The target was the VapC9 PIN-like domain-containing protein from Thermoproteaceae.

Target sequence: MILRRKGVSVVLAPASLEGVSCLYVDVNSVAAALGDPEELFRSMASFPGRAVLVVDAWHESHLPLARRYLDLCRRWVVDCVLSESKPAEALAAELACRDQCAVLSRDVDVVRAVGGCGVPVFLFVRGRVWRVVSFELR

Starting binder sequence: SEDERLKRRLREAVAGQFEVFRANSSEEELRSDEVIGEFLREVVRGAARRIPSARERVRLAELYHELEAELQAEVRARLQ

Computed backbone of the complex, before any changes:
Amino acid sequence: MILRRKGVSVVLAPASLEGVSCLYVDVNSVAAALGDPEELFRSMASFPGRAVLVVDAWHESHLPLARRYLDLCRRWVVDCVLSESKPAEALAAELACRDQCAVLSRDVDVVRAVGGCGVPVFLFVRGRVWRVVSFELR
Amino acid sequence: SEDERLKRRLREAVAGQFEVFRANSSEEELRSDEVIGEFLREVVRGAARRIPSARERVRLAELYHELEAELQAEVRARLQ
């Protein structure tokens, strides 16, 4: 599948997170696509590798939702961090590059944020996970 | 039962990580309920990664939520 948004063209292949040993997740973008956001946290509790959920907290309007997501992090015993100075997809990409882990987001800006660091990029689009196979920046 | 097995696994994991936790924490940190809680959650996450069954990994998180206060009291008692 080819997706074009925000000056990025990405080629996507159907994928799963099987075999991914460590993962950074842009929580706000992925959870927004679910009817029940708790489903994401429960899914991450079942993830067999190391996962860190990155939560938007860089604007005051984010704080009520960030508080709810932190409660879900505690409830499902998943590792979560607040992104207090930048968008969550940007921090998730930065941490994934630092640790050489995969990154999962619904926002194609994560592709731009990862840049050339070579980590696996997954997008949650149309209710499922896709692997970014290739991309072009415009 | 599955729950009893998972509870035993959790308690064994806590016991196995306790000395490392104590050695790497300051006296001030060891007095903090929040620090002890983070230790326990990290132990749960580590134990879950060693469990092959996705259903059991989720069940371990549920059981920890039920046992959290008891486990925290046990860690605090051992720090005495």

Every structure and binding outcome described here was predicted by computation rather than measured.

## Round 1: Position 49

With R49K, the design was predicted to bind far worse than the starting binder, the first incumbent. The binder's Arg49, in helix 3, had lain against the target's Gly49 and Arg50, whereas the variant could not be placed reliably. Lysine keeps the charge, so arginine's reach or its flat guanidinium group may have mattered.

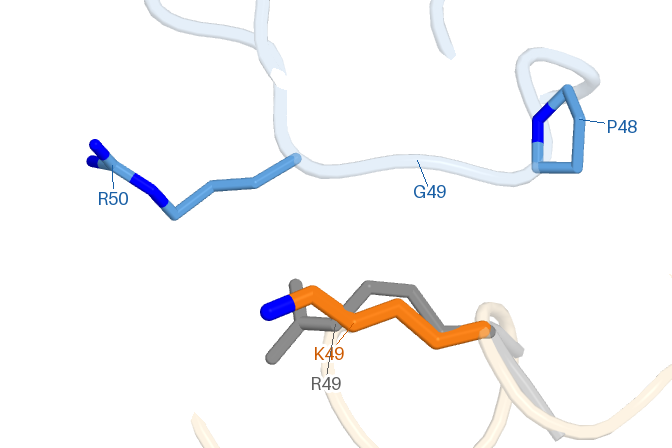
R49K laid onto the earlier pose near target Pro48, Gly49 and Arg50, with the old side chain gray, the new one orange and target residues blue. These views use one predicted model apiece and draw its polar contacts as dashes; the discussion ignores those that don't recur across predictions.

## Round 2: Position 62

E62V was also predicted to bind far worse. Glu62, in binder helix 4, had rested on the target's Trp76, and no dependable binding arrangement emerged without it. Valine is shorter and less favorable in helices, either of which could have disturbed that contact.

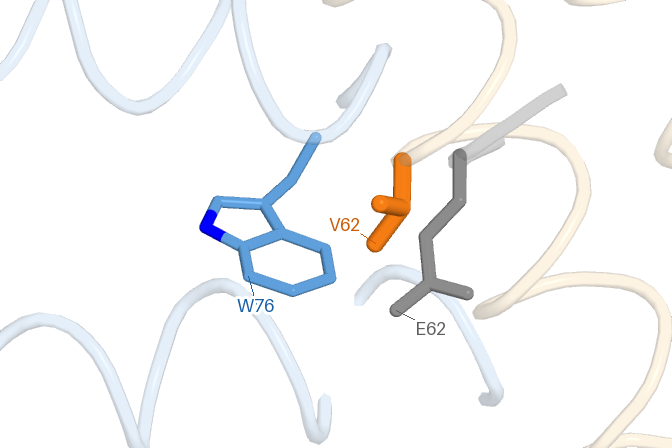
E62V beside target Trp76.

## Round 3: Positions 54 and 58

The pair A54V/V58R gave far worse predicted binding. In binder helix 4, Ala54 had grazed the target's Ser46, while Val58 had sat against Ser46 and Trp76. A long, charged arginine may have fitted this spot poorly, but the variant's placement was uncertain and the two mutations were not separated.

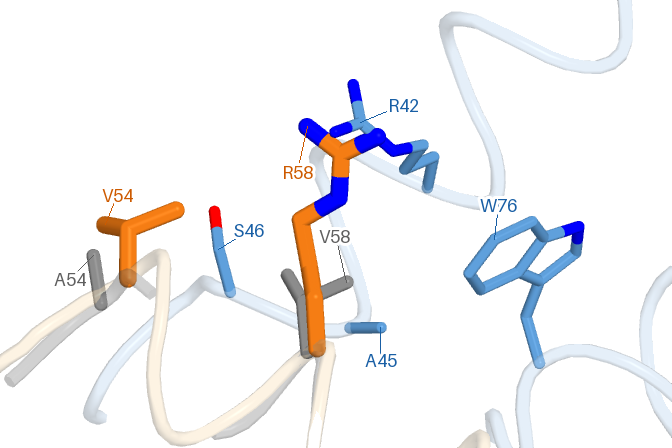
A54V/V58R laid onto the earlier pose near target Arg42, Ala45, Ser46 and Trp76.

## Round 4: Positions 48, 54 and 56

A48R/A54P/E56Q was predicted to bind better and became the incumbent. The binder's Ala48, in helix 3, had made no lasting contact, but Arg48 lay against the target's Ala45 and hydrogen-bonded to the backbone of Ala45, Trp76 and Val77. Arginine can donate to several carbonyl oxygens at once, making it the likeliest, though unisolated, source of the gain. Pro54 still only brushed the target's Ser46, and position 56 stayed clear of the interface.

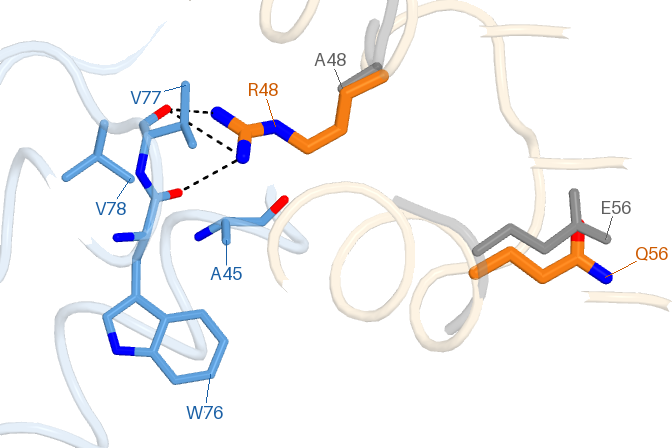
A48R and E56Q, shown with target Ala45, Trp76, Val77 and Val78.

## Round 5: Positions 54, 61 and 62

Predicted binding was far worse for P54F/A61V/E62D. The binder's Ala61 and Glu62 had both leaned on the target's Trp76, with Pro54 just reaching Ser46. Enlarging one neighbor of the tryptophan while shortening the other may have spoiled the fit, although no trustworthy model of the complex was available to show this.

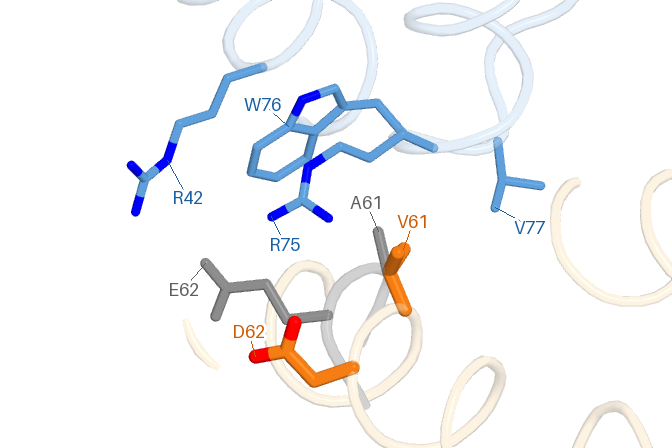
A61V and E62D near target Arg42, Arg75, Trp76 and Val77.

## Round 6: Positions 45, 49 and 58

R45Q/R49M/V58A was likewise predicted to bind far worse. The binder's Arg45 had covered the target's Val77 and Asp79, Arg49 had met Gly49, and Val58 had nestled among Arg42, Ser46 and Trp76. The variant, which had no well-defined docking position, gave up positive charge and nonpolar bulk together, and either loss could have contributed.

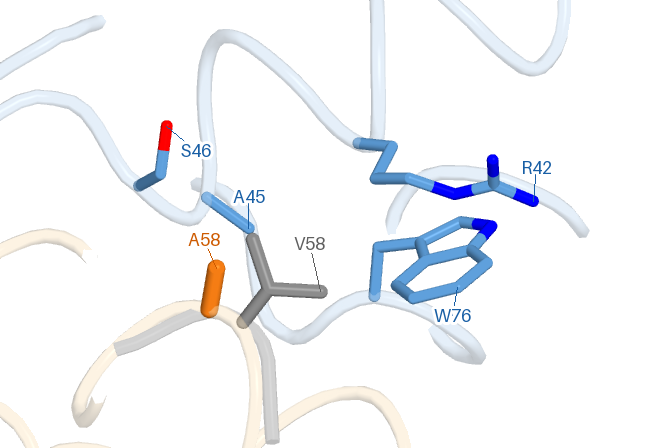
V58A among target Arg42, Ala45, Ser46 and Trp76.

## Round 7: Positions 48, 49 and 68

For R48W/R49Y/E68Y, the prediction was far worse binding. The binder's Trp48 lay on the target's Pro48 without arginine's backbone hydrogen bonds, and Tyr49 only skimmed Arg50 and Asp79. The binder shifted, bringing its Tyr68 against the target's Arg74 and Arg75, and its Glu34 and Glu38 against Arg74, while its Arg57 left Ser46 and Pro48. The new contacts, including a Glu38 salt bridge, apparently could not replace the old ones.

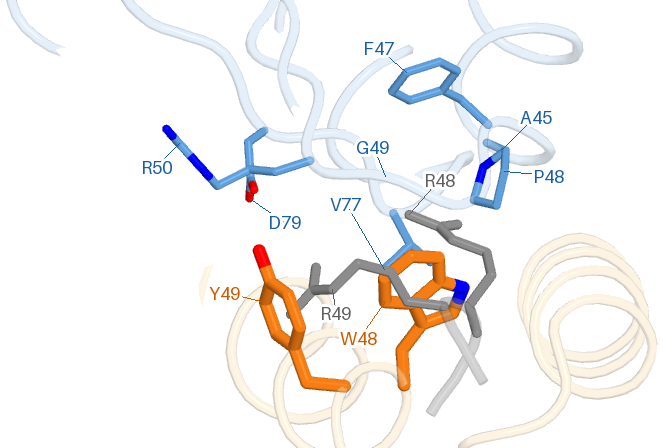
R48W and R49Y near target Ala45, Pro48, Gly49, Arg50, Val77 and Asp79.

## Round 8: Positions 41, 45 and 62

R41M/R45L/E62H was predicted to bind far worse. The binder's Arg41 and Arg45 had both rested on the target's Val77, and Glu62 on Trp76. Nonpolar replacements might seem suited to valine, and Met41 removed a like charge near the target's Arg74, yet the combination yielded no reliable complex and its cause remained unresolved.

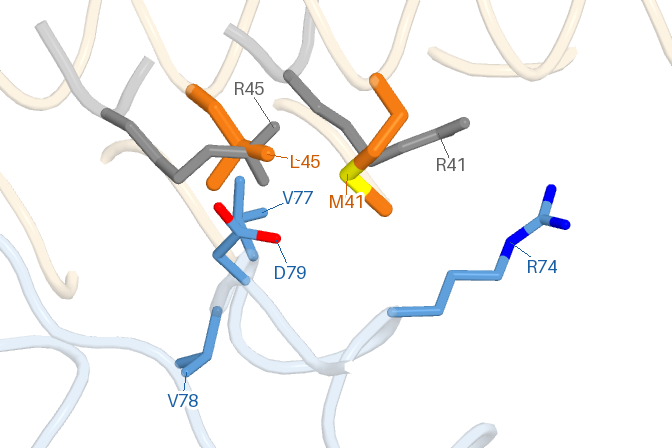
R41M and R45L near target Arg74, Val77, Val78 and Asp79.

## Round 9: Position 57

On its own, R57M led to far worse predicted binding. Methionine preserved this helix 4 residue's packing against the target's Ser46 and Pro48, but lost the hydrogen bond to the Ser46 backbone. This suggested that arginine's polar tip mattered beyond the packing of its stem.

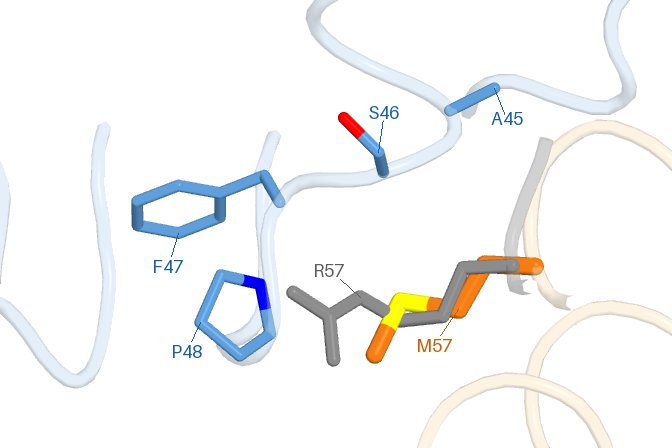
R57M beside target Ala45, Ser46, Phe47 and Pro48.

## Round 10: Position 68

The E68T variant was predicted to bind far worse. The binder's Glu68, in helix 4, had only just reached the target's Arg74; threonine made no persistent contact, and the binder's His65 also lost its packing on Arg75. A long acidic side chain may have helped hold this end of the helix near the target's arginines.

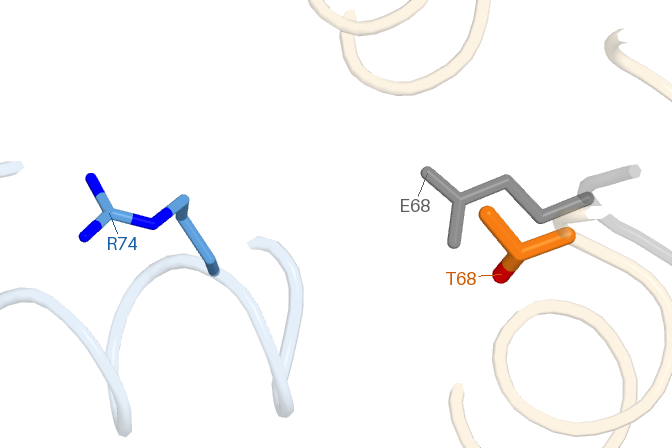
E68T near target Arg74.

## Round 11: Position 55

R55E was predicted to bind better and was carried into the incumbent. Neither arginine nor glutamate at this helix 4 position engaged the target consistently, so contacts did not explain the gain. Reduced repulsion from the arginine-rich target site was one possibility.

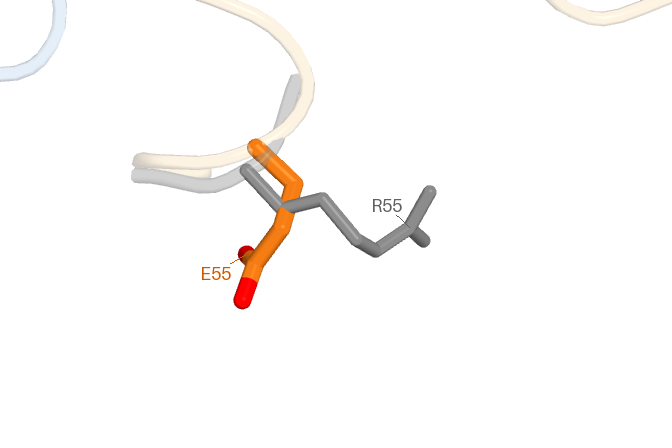
R55E, with no target residue close enough to be drawn.

## Round 12: Positions 41, 44 and 68

Binding was predicted to be worse with R41K/V44L/E68I. The binder's Lys41 and Leu44 still touched the target's Val77, but its Arg45 no longer did. Ile68 gave up the salt bridge that Glu68 now formed with the target's Arg74. That loss agreed with round 10, although it was not isolated here.

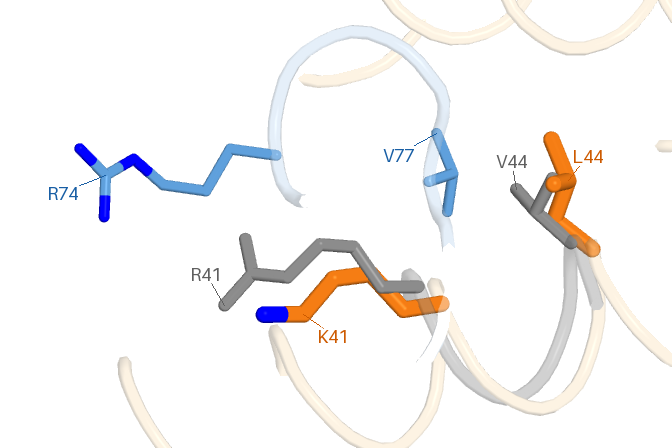
R41K and V44L near target Arg74 and Val77.

## Round 13: Positions 45, 48 and 65

R45T/R48K/H65A produced far worse predicted binding. It replaced the binder's Arg45, which lay over the target's Val77 and Asp79, along with Arg48 and His65, which hydrogen-bonded to the target backbone, the latter at Arg75. Lysine lacks arginine's spread of donors and alanine has no side-chain donor, which may explain why the complex could not be modelled with confidence.

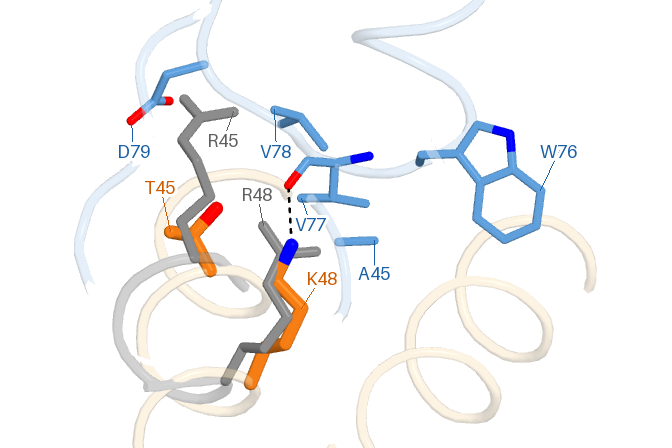
R45T and R48K near target Ala45, Trp76, Val77, Val78 and Asp79.

## Round 14: Positions 41, 49 and 61

The combination R41E/R49L/A61I was predicted to bind far worse. The binder's Glu41 stayed on the target's Val77, Leu49 added contact with Pro48, and Ile61 reached Val77 as well as Trp76. However, the binder's Arg48 exchanged its hydrogen bonds to the target's Trp76 and Val77 for bonds to the Phe47 and Gly49 backbone. Extra packing and fewer like-charge encounters seemingly did not offset that displacement.

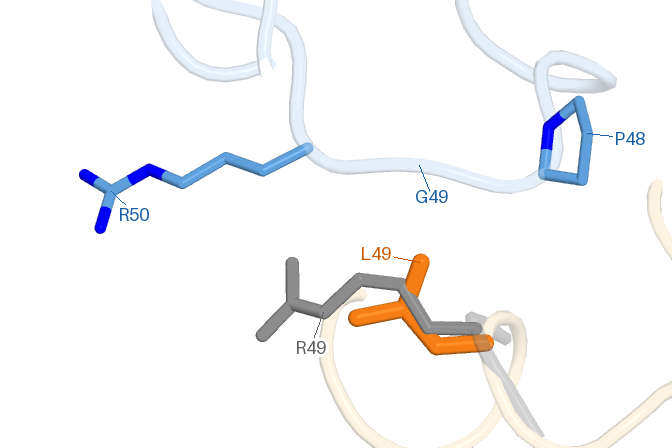
R49L beside target Pro48, Gly49 and Arg50.

## Round 15: Position 48

R48M alone was predicted to bind far worse. Methionine still lay against the target's Ala45 but could not hydrogen-bond to the backbone, and a new salt bridge from the binder's Glu62 to the target's Arg42 did not compensate. This was the clearest evidence that position 48 contributed through hydrogen bonding.

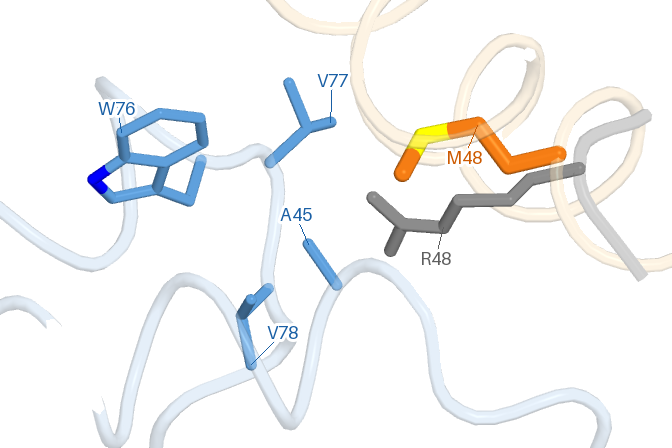
R48M near target Ala45, Trp76, Val77 and Val78.

## Round 16: Positions 23 and 58

A23R/V58I was predicted to bind better, and both mutations joined the incumbent. Position 23, in binder helix 1, had no sustained target contact before or after. Ile58 kept valine's contacts with the target's Arg42 and Ser46 but lost those with Ala45 and Trp76, so the contacts offered no clear reason for the improvement.

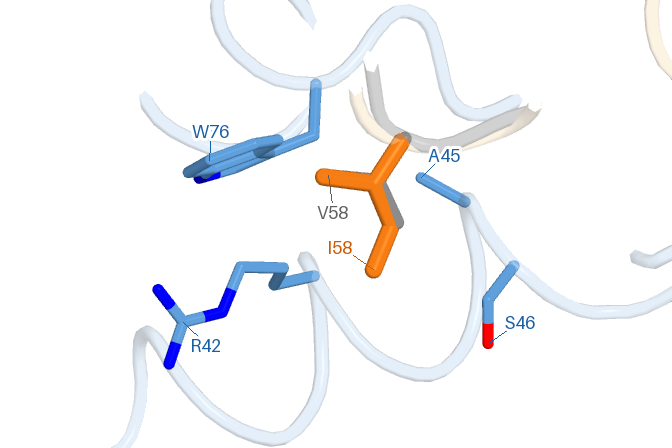
V58I among target Arg42, Ala45, Ser46 and Trp76.

## Round 17: Positions 45 and 64

With R45K/Y64L, the design was predicted to bind worse. The binder's Lys45 formed a salt bridge with the target's Asp79 but lost Val78, while Leu64 scarcely reached Val77, which tyrosine had covered. The binder's Arg49 also left the target's Gly49. These packing losses perhaps outweighed the salt bridge and the contacts regained by the binder's Ile58 and Glu62.

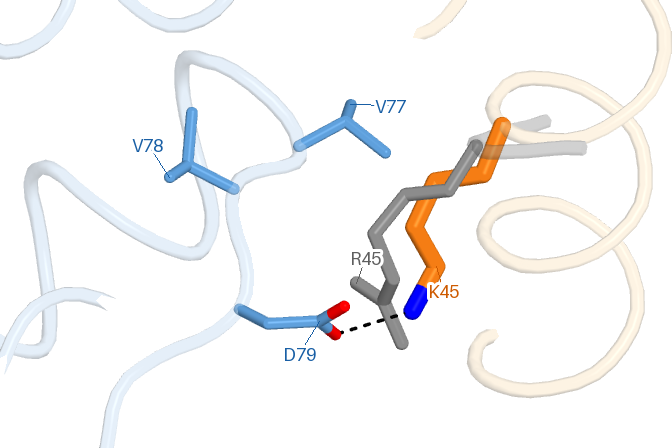
R45K beside target Val77, Val78 and Asp79.

## The final design and the target's preferences

The best design was that of round 16, carrying A23R/A48R/A54P/R55E/E56Q/V58I. It had a confidently modelled interface and was predicted to bind far better than the starting binder.

Final binder sequence: SEDERLKRRLREAVAGQFEVFRRNSSEEELRSDEVIGEFLREVVRGARRRIPSPEQRIRLAELYHELEAELQAEVRARLQ

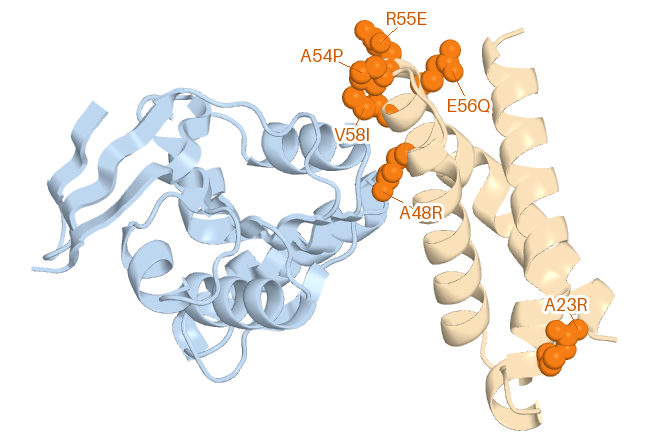
The final complex, with the target pale blue, the binder pale orange and side chains that differ from the start as orange spheres.

The predictions favored a binder whose helices 3 and 4 offered hydrogen bonds to the target's exposed backbone. Arginine suited binder position 48, bonding to Ala45, Trp76 and Val77, and position 57, bonding to Ser46; methionine substituted for neither. The binder's His65 similarly engaged the backbone of Arg74 and Arg75, though it was never changed alone. Binder position 49 preferred arginine, even over lysine, against the target's Gly49 and Arg50.

Packing centered on the target's Val77, surrounded by the binder's Arg41, Val44, Arg45 and Tyr64. The binder's small Ala61 lay against the target's Trp76, and its branched, nonpolar Ile58 against Arg42 and Ser46, although these preferences rested on combined mutations. Glutamate was favored at binder positions 55, 62 and 68, even without lasting contacts in the final model. Overall, the predictions argued against shortening Glu62 or Glu68, replacing the interface arginines with aromatic or nonpolar residues, and gaining packing or a salt bridge at the expense of backbone hydrogen bonds.